# Designing a minibinder against a bacterial heavy metal-binding domain-containing protein

The binder covers an exposed strand of this bacterial heavy metal-binding domain-containing protein, along with neighboring strands and part of a helix. The surface mixes hydrophobic side chains with arginines and offers backbone groups for strand pairing.

Target sequence: MIFGGSKKFKNAGEDESRDLQNDQARDAYLSGKFKIVTTDSIDGRDVKLVFGLVVARGYNFDTAFYGLIARAMDAGAEAVLGYRENVAFHPEGDRFYSCYGTAVMLQPKK

Starting 64-residue binder: MRAKMIEVGKKLLVILYMKDENGKERPKGIEVVPLEEDDFIVNIEKAQPVDSEEEAEKVVRKYQ

The predicted pose of the binder on its target:
Amino acid sequence: MIFGGSKKFKNAGEDESRDLQNDQARDAYLSGKFKIVTTDSIDGRDVKLVFGLVVARGYNFDTAFYGLIARAMDAGAEAVLGYRENVAFHPEGDRFYSCYGTAVMLQPKK
Amino acid sequence: MRAKMIEVGKKLLVILYMKDENGKERPKGIEVVPLEEDDFIVNIEKAQPVDSEEEAEKVVRKYQ
Repeated sequence: MIFGGSKKFKNAGEDESRDLQNDQARDAYLSGKFKIVTTDSIDGRDVKLVFGLVVARGYNFDTAFYGLIARAMDAGAEAVLGYRENVAFHPEGDRFYSCYGTAVMLQPKK
Repeated sequence: MRAKMIEVGKKLLVILYMKDENGKERPKGIEVVPLEEDDFIVNIEKAQPVDSEEEAEKVVRKYQ
């Protein structure tokens, strides 16, 4: 169980399935198996298939960012192009993160 | 493709932008998603077609 705050250490009720999915997404991203770029393309890799615009939201960045990757991977994508993020501040001080981009499968390199 | 997201009531309106022949981003579709959805995929083929900012704005106003 990963805790960034004292309140979470007392409670073992976190959804371990969701944590596992996000950990798998993080591993795929950090290893380069899943690619994210802010541009419309990855050099030398043409788009094979566009799954659509993938969106994930959450109250912390890691949830939104790795949730995005997990959702894209679940659809069969290997990359997100045109990656964008938005952070909103609610009047009561809460943060809200939105991460999005185009989920794609790429052609093999020549 | 890019998106603009607008919350209206209990709905999230996702406006999809695609580049035209001149490289300029233009709205091409709008999909309406329940606001409680934390993650999802929007497909341009399922979105309501629009062809301009004015058309997109008209669709958004229907929910306001």

Every structure and outcome here is computed, and none comes from a laboratory measurement. Each design mutates the reference, the best binder so far, which stays in place until one improves on it. Residues belong to the binder unless marked as the target's.

## L12R+V42L

Does the binder attach better after L12R+V42L? No, it is predicted to attach far less well.

In the reference, L12 grazes target R57, while V42 pairs its backbone with target L53. The mutant has no reliable placement. R12 may repel the target arginine, or leucine may suit the paired strand less than beta-branched valine does.

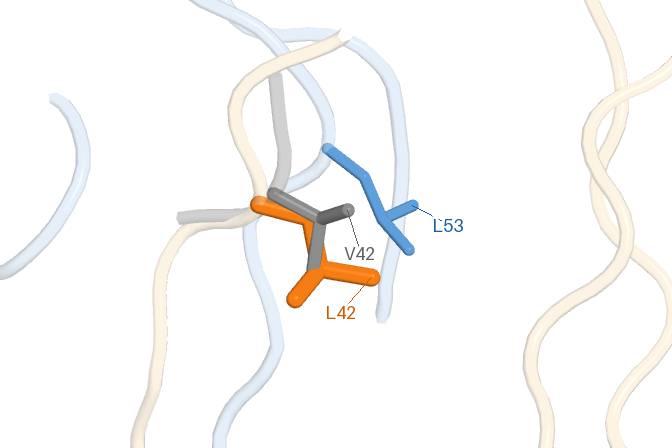
V42L beside target L53, with the old side chain gray, the new one orange and target residues blue. Throughout, dashed lines are the polar contacts of just the one model drawn; a bond that most other predictions lack is treated as absent in the text.

## R2P+A3P

Is R2P+A3P likely to hurt the interaction? Yes, the predicted harm is large.

R2 sits near the like-charged target R84. A3 touches target L53 and makes a backbone hydrogen bond to target Y100. Proline lacks an amide hydrogen, so two in succession could disrupt this first strand, and no convincing complex emerges.

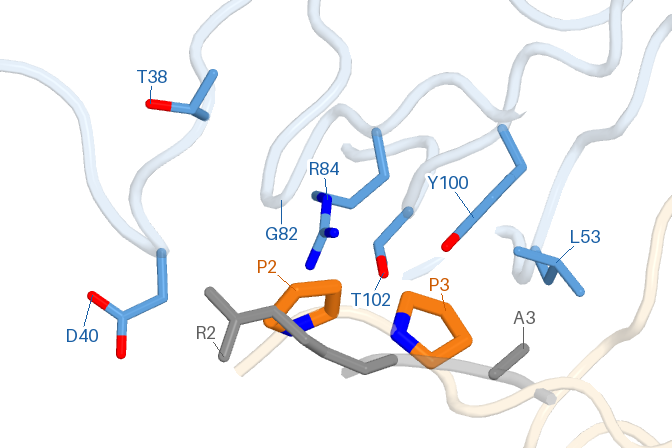
R2P+A3P with nearby target residues including L53, R84 and Y100.

## A3P+K11N

Should we expect A3P+K11N to boost binding? No, expect a decline.

P3 touches target L53 and Y100 but loses alanine's backbone hydrogen bond, a plausible cause. K19 also loses its salt bridge to target D40. Position 11 makes no lasting contact with either side chain.

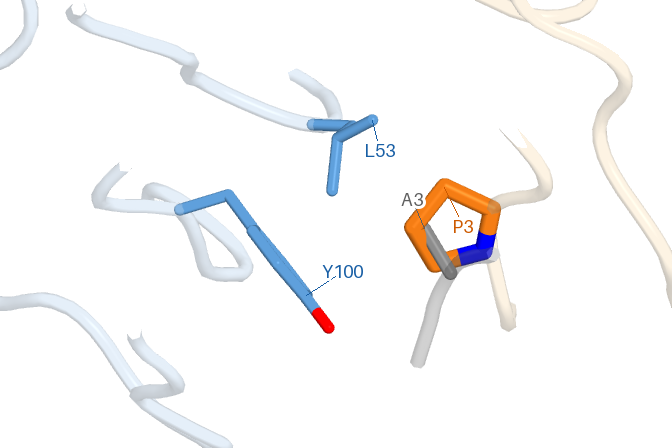
A3P beside target L53 and Y100.

## L35M+I41V

How does L35M+I41V compare with the reference? It is predicted to underperform badly.

L35 hydrogen-bonds to target R57 through the backbone, and I41 nestles against target G52, V54 and R71. The mutant cannot be placed with confidence. Valine may underfill that site, though methionine's part is unresolved.

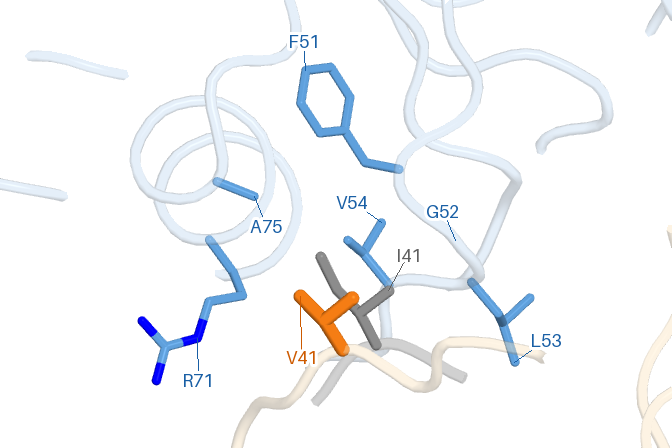
I41V among target residues including G52, V54 and R71.

## M5E+F40M

Does M5E+F40M help the binder attach? No, modelled attachment is much poorer.

M5 lies against target V55 and Y100, and F40 both covers target V55 and pairs with its backbone. No dependable arrangement remains. Adding charge and removing a ring at the same hydrophobic patch is probably costly.

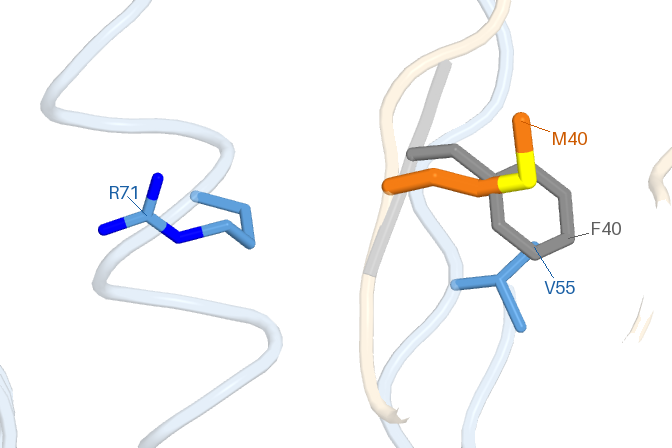
F40M near target V55 and R71.

## V14E+D39E

Is V14E+D39E likely to harm the interaction? Yes, severely, according to the prediction.

V14 brushes target L53. D39 rests against target A56 and R71, forming a salt bridge with the latter. The mutant finds no clear position, perhaps because E14 brings charge near a leucine or because E39 is too long.

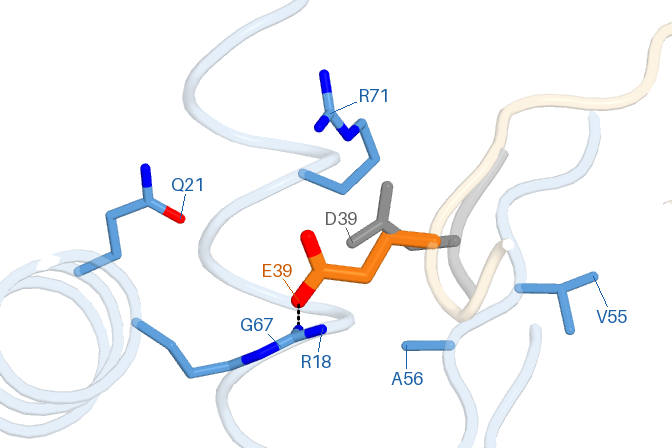
D39E near target residues including R18, A56 and R71.

## E37A

Should E37A boost binding? No, expect about the same.

The backbone hydrogen bond between E37 and target R57 fades to a glancing contact, while L12 settles against that arginine. The glutamate side chain seems dispensable here, and the reference keeps E37.

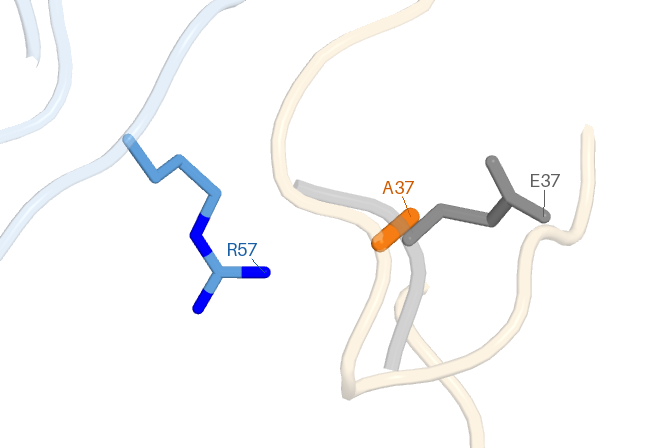
E37A beside target R57.

## L16I+I41V

How does L16I+I41V fare against the reference? It is predicted to underperform.

L16 normally leans on target L53, and I41 on target G52, V54 and R71. The complex becomes uncertain. Both designs containing V41 decline, which suggests that isoleucine's extra carbon matters, but neither isolates it.

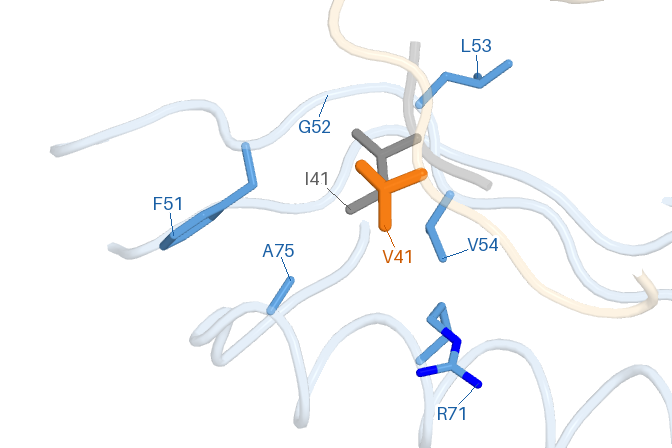
I41V with target residues including G52, V54 and R71.

## M1V+K19N

Is attachment better after M1V+K19N? No, it is predicted to be poorer.

M1 touches target L53 and makes a backbone hydrogen bond to target T102, while K19 forms a salt bridge with target D40. The mutant's placement is unresolved. Either valine's shorter reach or the lost charge could contribute.

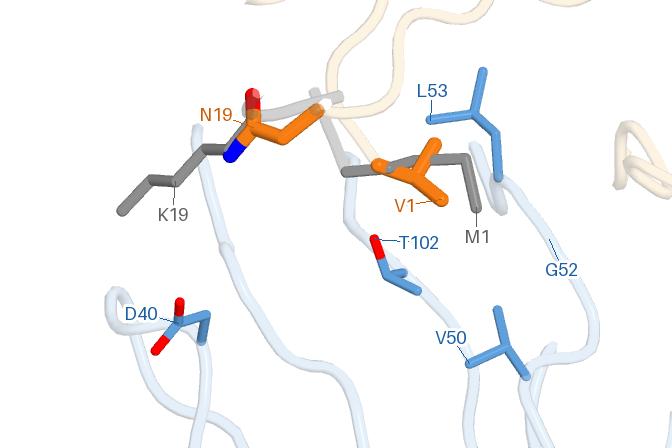
M1V+K19N near target residues including D40, L53 and T102.

## R2D+F40Q

Would R2D+F40Q hurt the interaction? Yes, a large loss is predicted.

Aspartate should relieve repulsion from target R84, but polar glutamine replaces the ring covering target V55. With no trustworthy complex to inspect, lost hydrophobic contact is only a plausible explanation.

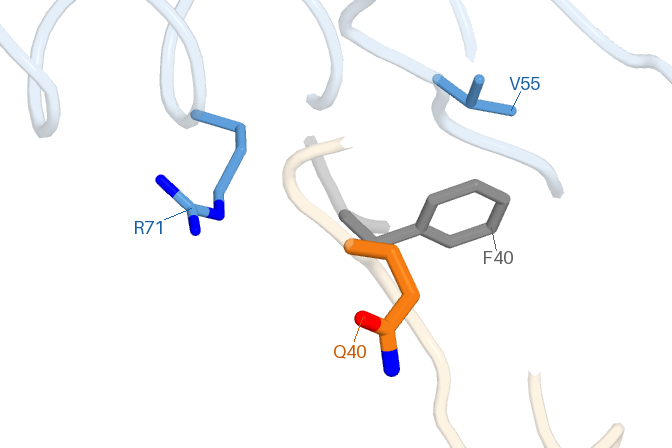
F40Q, laid onto the earlier design's pose, near target V55 and R71.

## D39S

Should we expect a boost from D39S? Yes, stronger binding is predicted.

Serine gives up the salt bridge to target R71 but still touches it and target A56. Neighboring D38 gains a salt bridge to target R18, and M1 reaches target G52. A small, neutral residue may let this region settle better. D39S enters the reference.

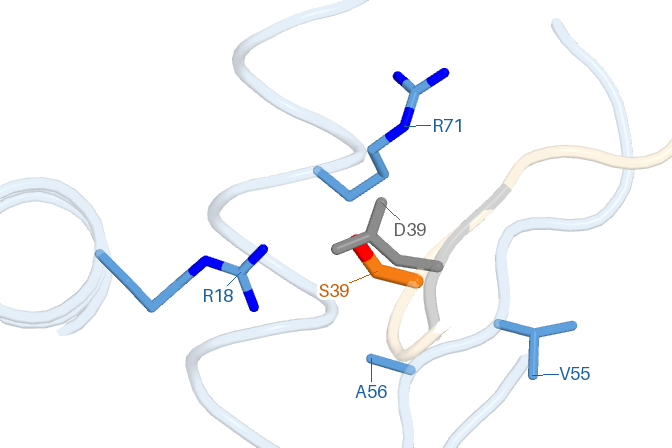
D39S among target R18, V55, A56 and R71.

## M5F

How does M5F compare with the reference? It is predicted to outperform it.

Phenylalanine touches target V55 and Y100, just as methionine does. Its broad, rigid ring probably covers this hydrophobic patch more effectively than a flexible chain. M5F is carried forward.

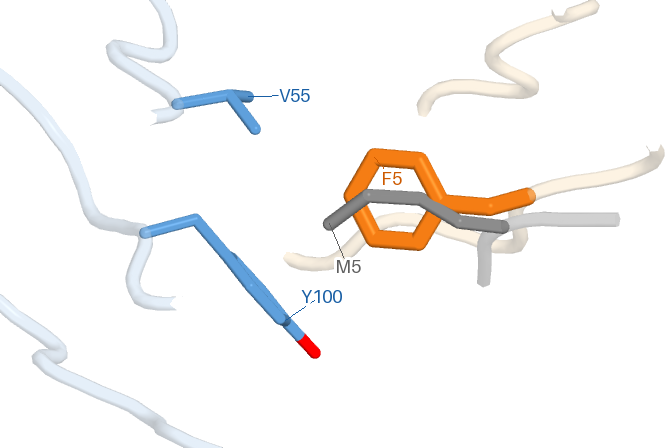
M5F against target V55 and Y100.

## M18E+V42I

Does the binder attach better with M18E+V42I? Yes, modelled attachment improves.

I42 keeps the backbone pairing with target L53 and adds side-chain contact, whereas position 18 has no persistent target partner. The binder shifts: A3 touches and hydrogen-bonds to target Y100, while L16 leaves target L53 and M1 leaves target G52 and T102. Isoleucine's added bulk is the more direct explanation, though it is not tested alone. Both mutations are kept.

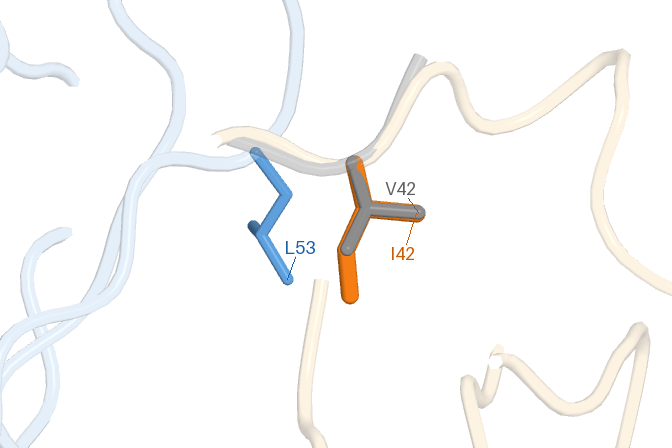
V42I beside target L53.

## K10E+K28R

Is K10E+K28R likely to hurt the interaction? No, it is predicted to help.

Neither position holds a contact with the target before or after, so direct contacts do not explain the gain. Elsewhere, E7 trades its salt bridge with target R57 for contact with target H90, and L35 engages target K8 and R57. Both mutations join the reference.

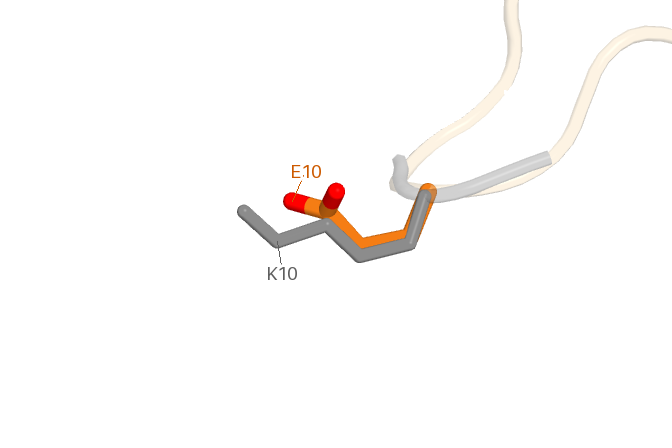
K10E, with no target residue close enough to be drawn.

## E7K+I42V

Should E7K+I42V boost binding? No, expect a steep decline.

E7 touches and hydrogen-bonds to target H90, but lysine makes no lasting contact. V42 retains backbone pairing with target L53, while R2 and L35 lose contact with target R84 and K8, respectively. Charge reversal near target H90 and R57 is a likely cause, although the smaller valine may contribute.

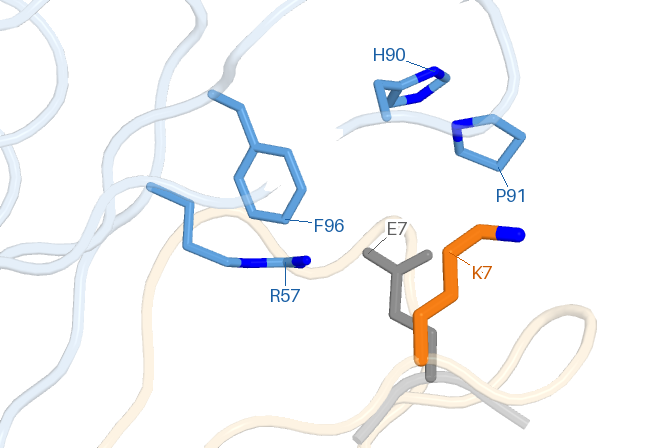
E7K near target R57, H90, P91 and F96.

## R2E+A3G

How does R2E+A3G measure up to the reference? It is predicted to fall far short.

E2 turns the like-charge pairing with target R84 into a salt bridge. However, G3 only skims target L53 and Y100, losing the backbone hydrogen bond, and E7 leaves target H90. Glycine's flexibility may loosen the first strand by more than the new bridge can repay.

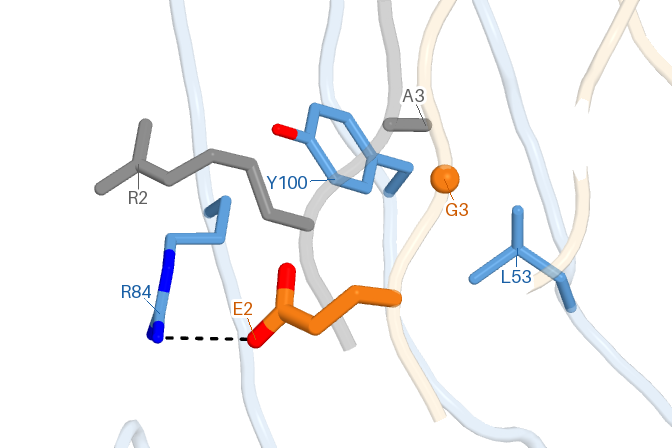
R2E+A3G near target L53, R84 and Y100.

## F40Q+I41L

Does F40Q+I41L improve attachment? No, the binder is predicted to attach far less well.

Q40 keeps the backbone pairing and adds a hydrogen bond to target R57, but no longer covers target V55. L41 retains target G52 and V54 but loses target R71, and E7 again leaves target H90. A new polar bond apparently cannot replace the lost packing.

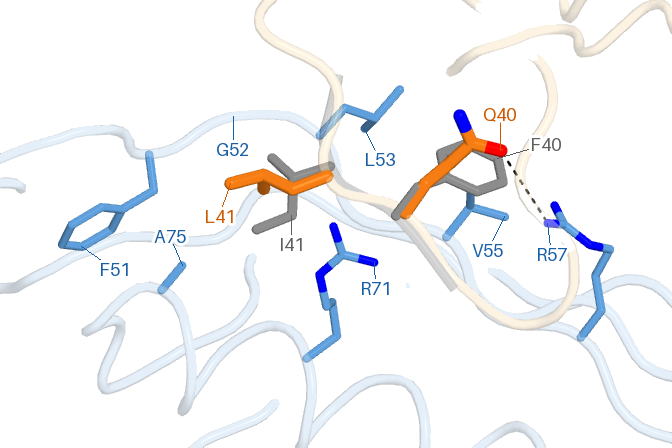
F40Q+I41L among target residues including G52, V55, R57 and R71.

## E7L+D38W

Is E7L+D38W likely to damage the interaction? Yes, the predicted damage is large.

L7 loses contact with target H90. W38 keeps the backbone bond to target R57 and lies against target R57, G58 and Y59, but gives up aspartate's salt bridge to target R18 and its contacts with target F9 and K10. A3 also leaves target Y100. At least one of these acidic side chains probably supplies something hydrophobic bulk cannot.

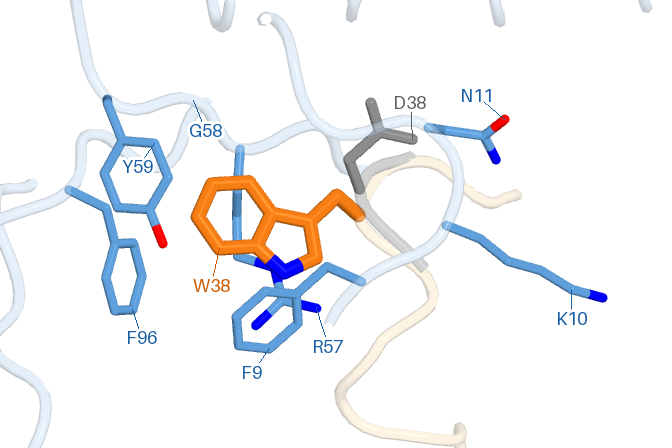
D38W near target residues including F9, K10, R57 and Y59.

## What this target wants

The best design carries M5F+K10E+M18E+K28R+D39S+V42I. It is predicted to bind far better than the starting binder, with a confidently modelled interface.

Final sequence: MRAKFIEVGEKLLVILYEKDENGKERPRGIEVVPLEEDSFIINIEKAQPVDSEEEAEKVVRKYQ

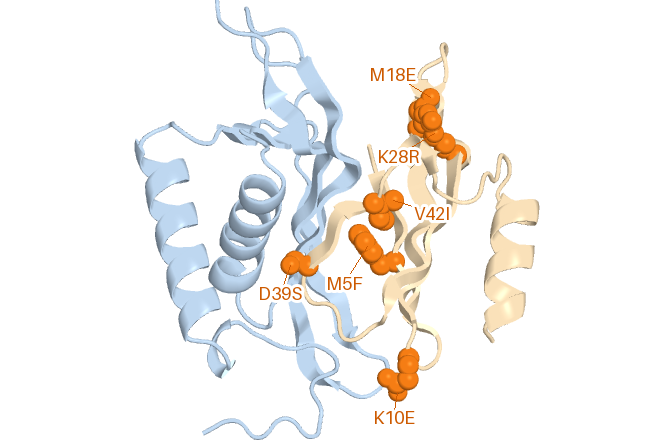
The whole final complex, with the target pale blue, the binder pale orange and side chains that differ from the start as orange spheres.

The predictions favor a binder whose positions 38, 40 and 42 pair their backbones with target R57, V55 and L53. Along that stretch they favor acidic D38 for target R18, small S39 beside target A56 and R71, aromatic F40 over target V55, and isoleucines at 41 and 42 against the target surface from G52 to V54.

On the first strand, they favor A3 for its backbone bond to target Y100, aromatic F5 over target V55 and Y100, and E7 for target H90. Only S39 and F5 show their benefit as single mutations, so the other preferences are less certain.

Designs fare worse with proline or glycine at 3, polar residues at 5 or 40, valine or leucine at 41, or loss of the acids at 7 and 38, always alongside another mutation. Overall, the predictions favor preserving backbone bonds and hydrophobic fit over adding a salt bridge at their expense.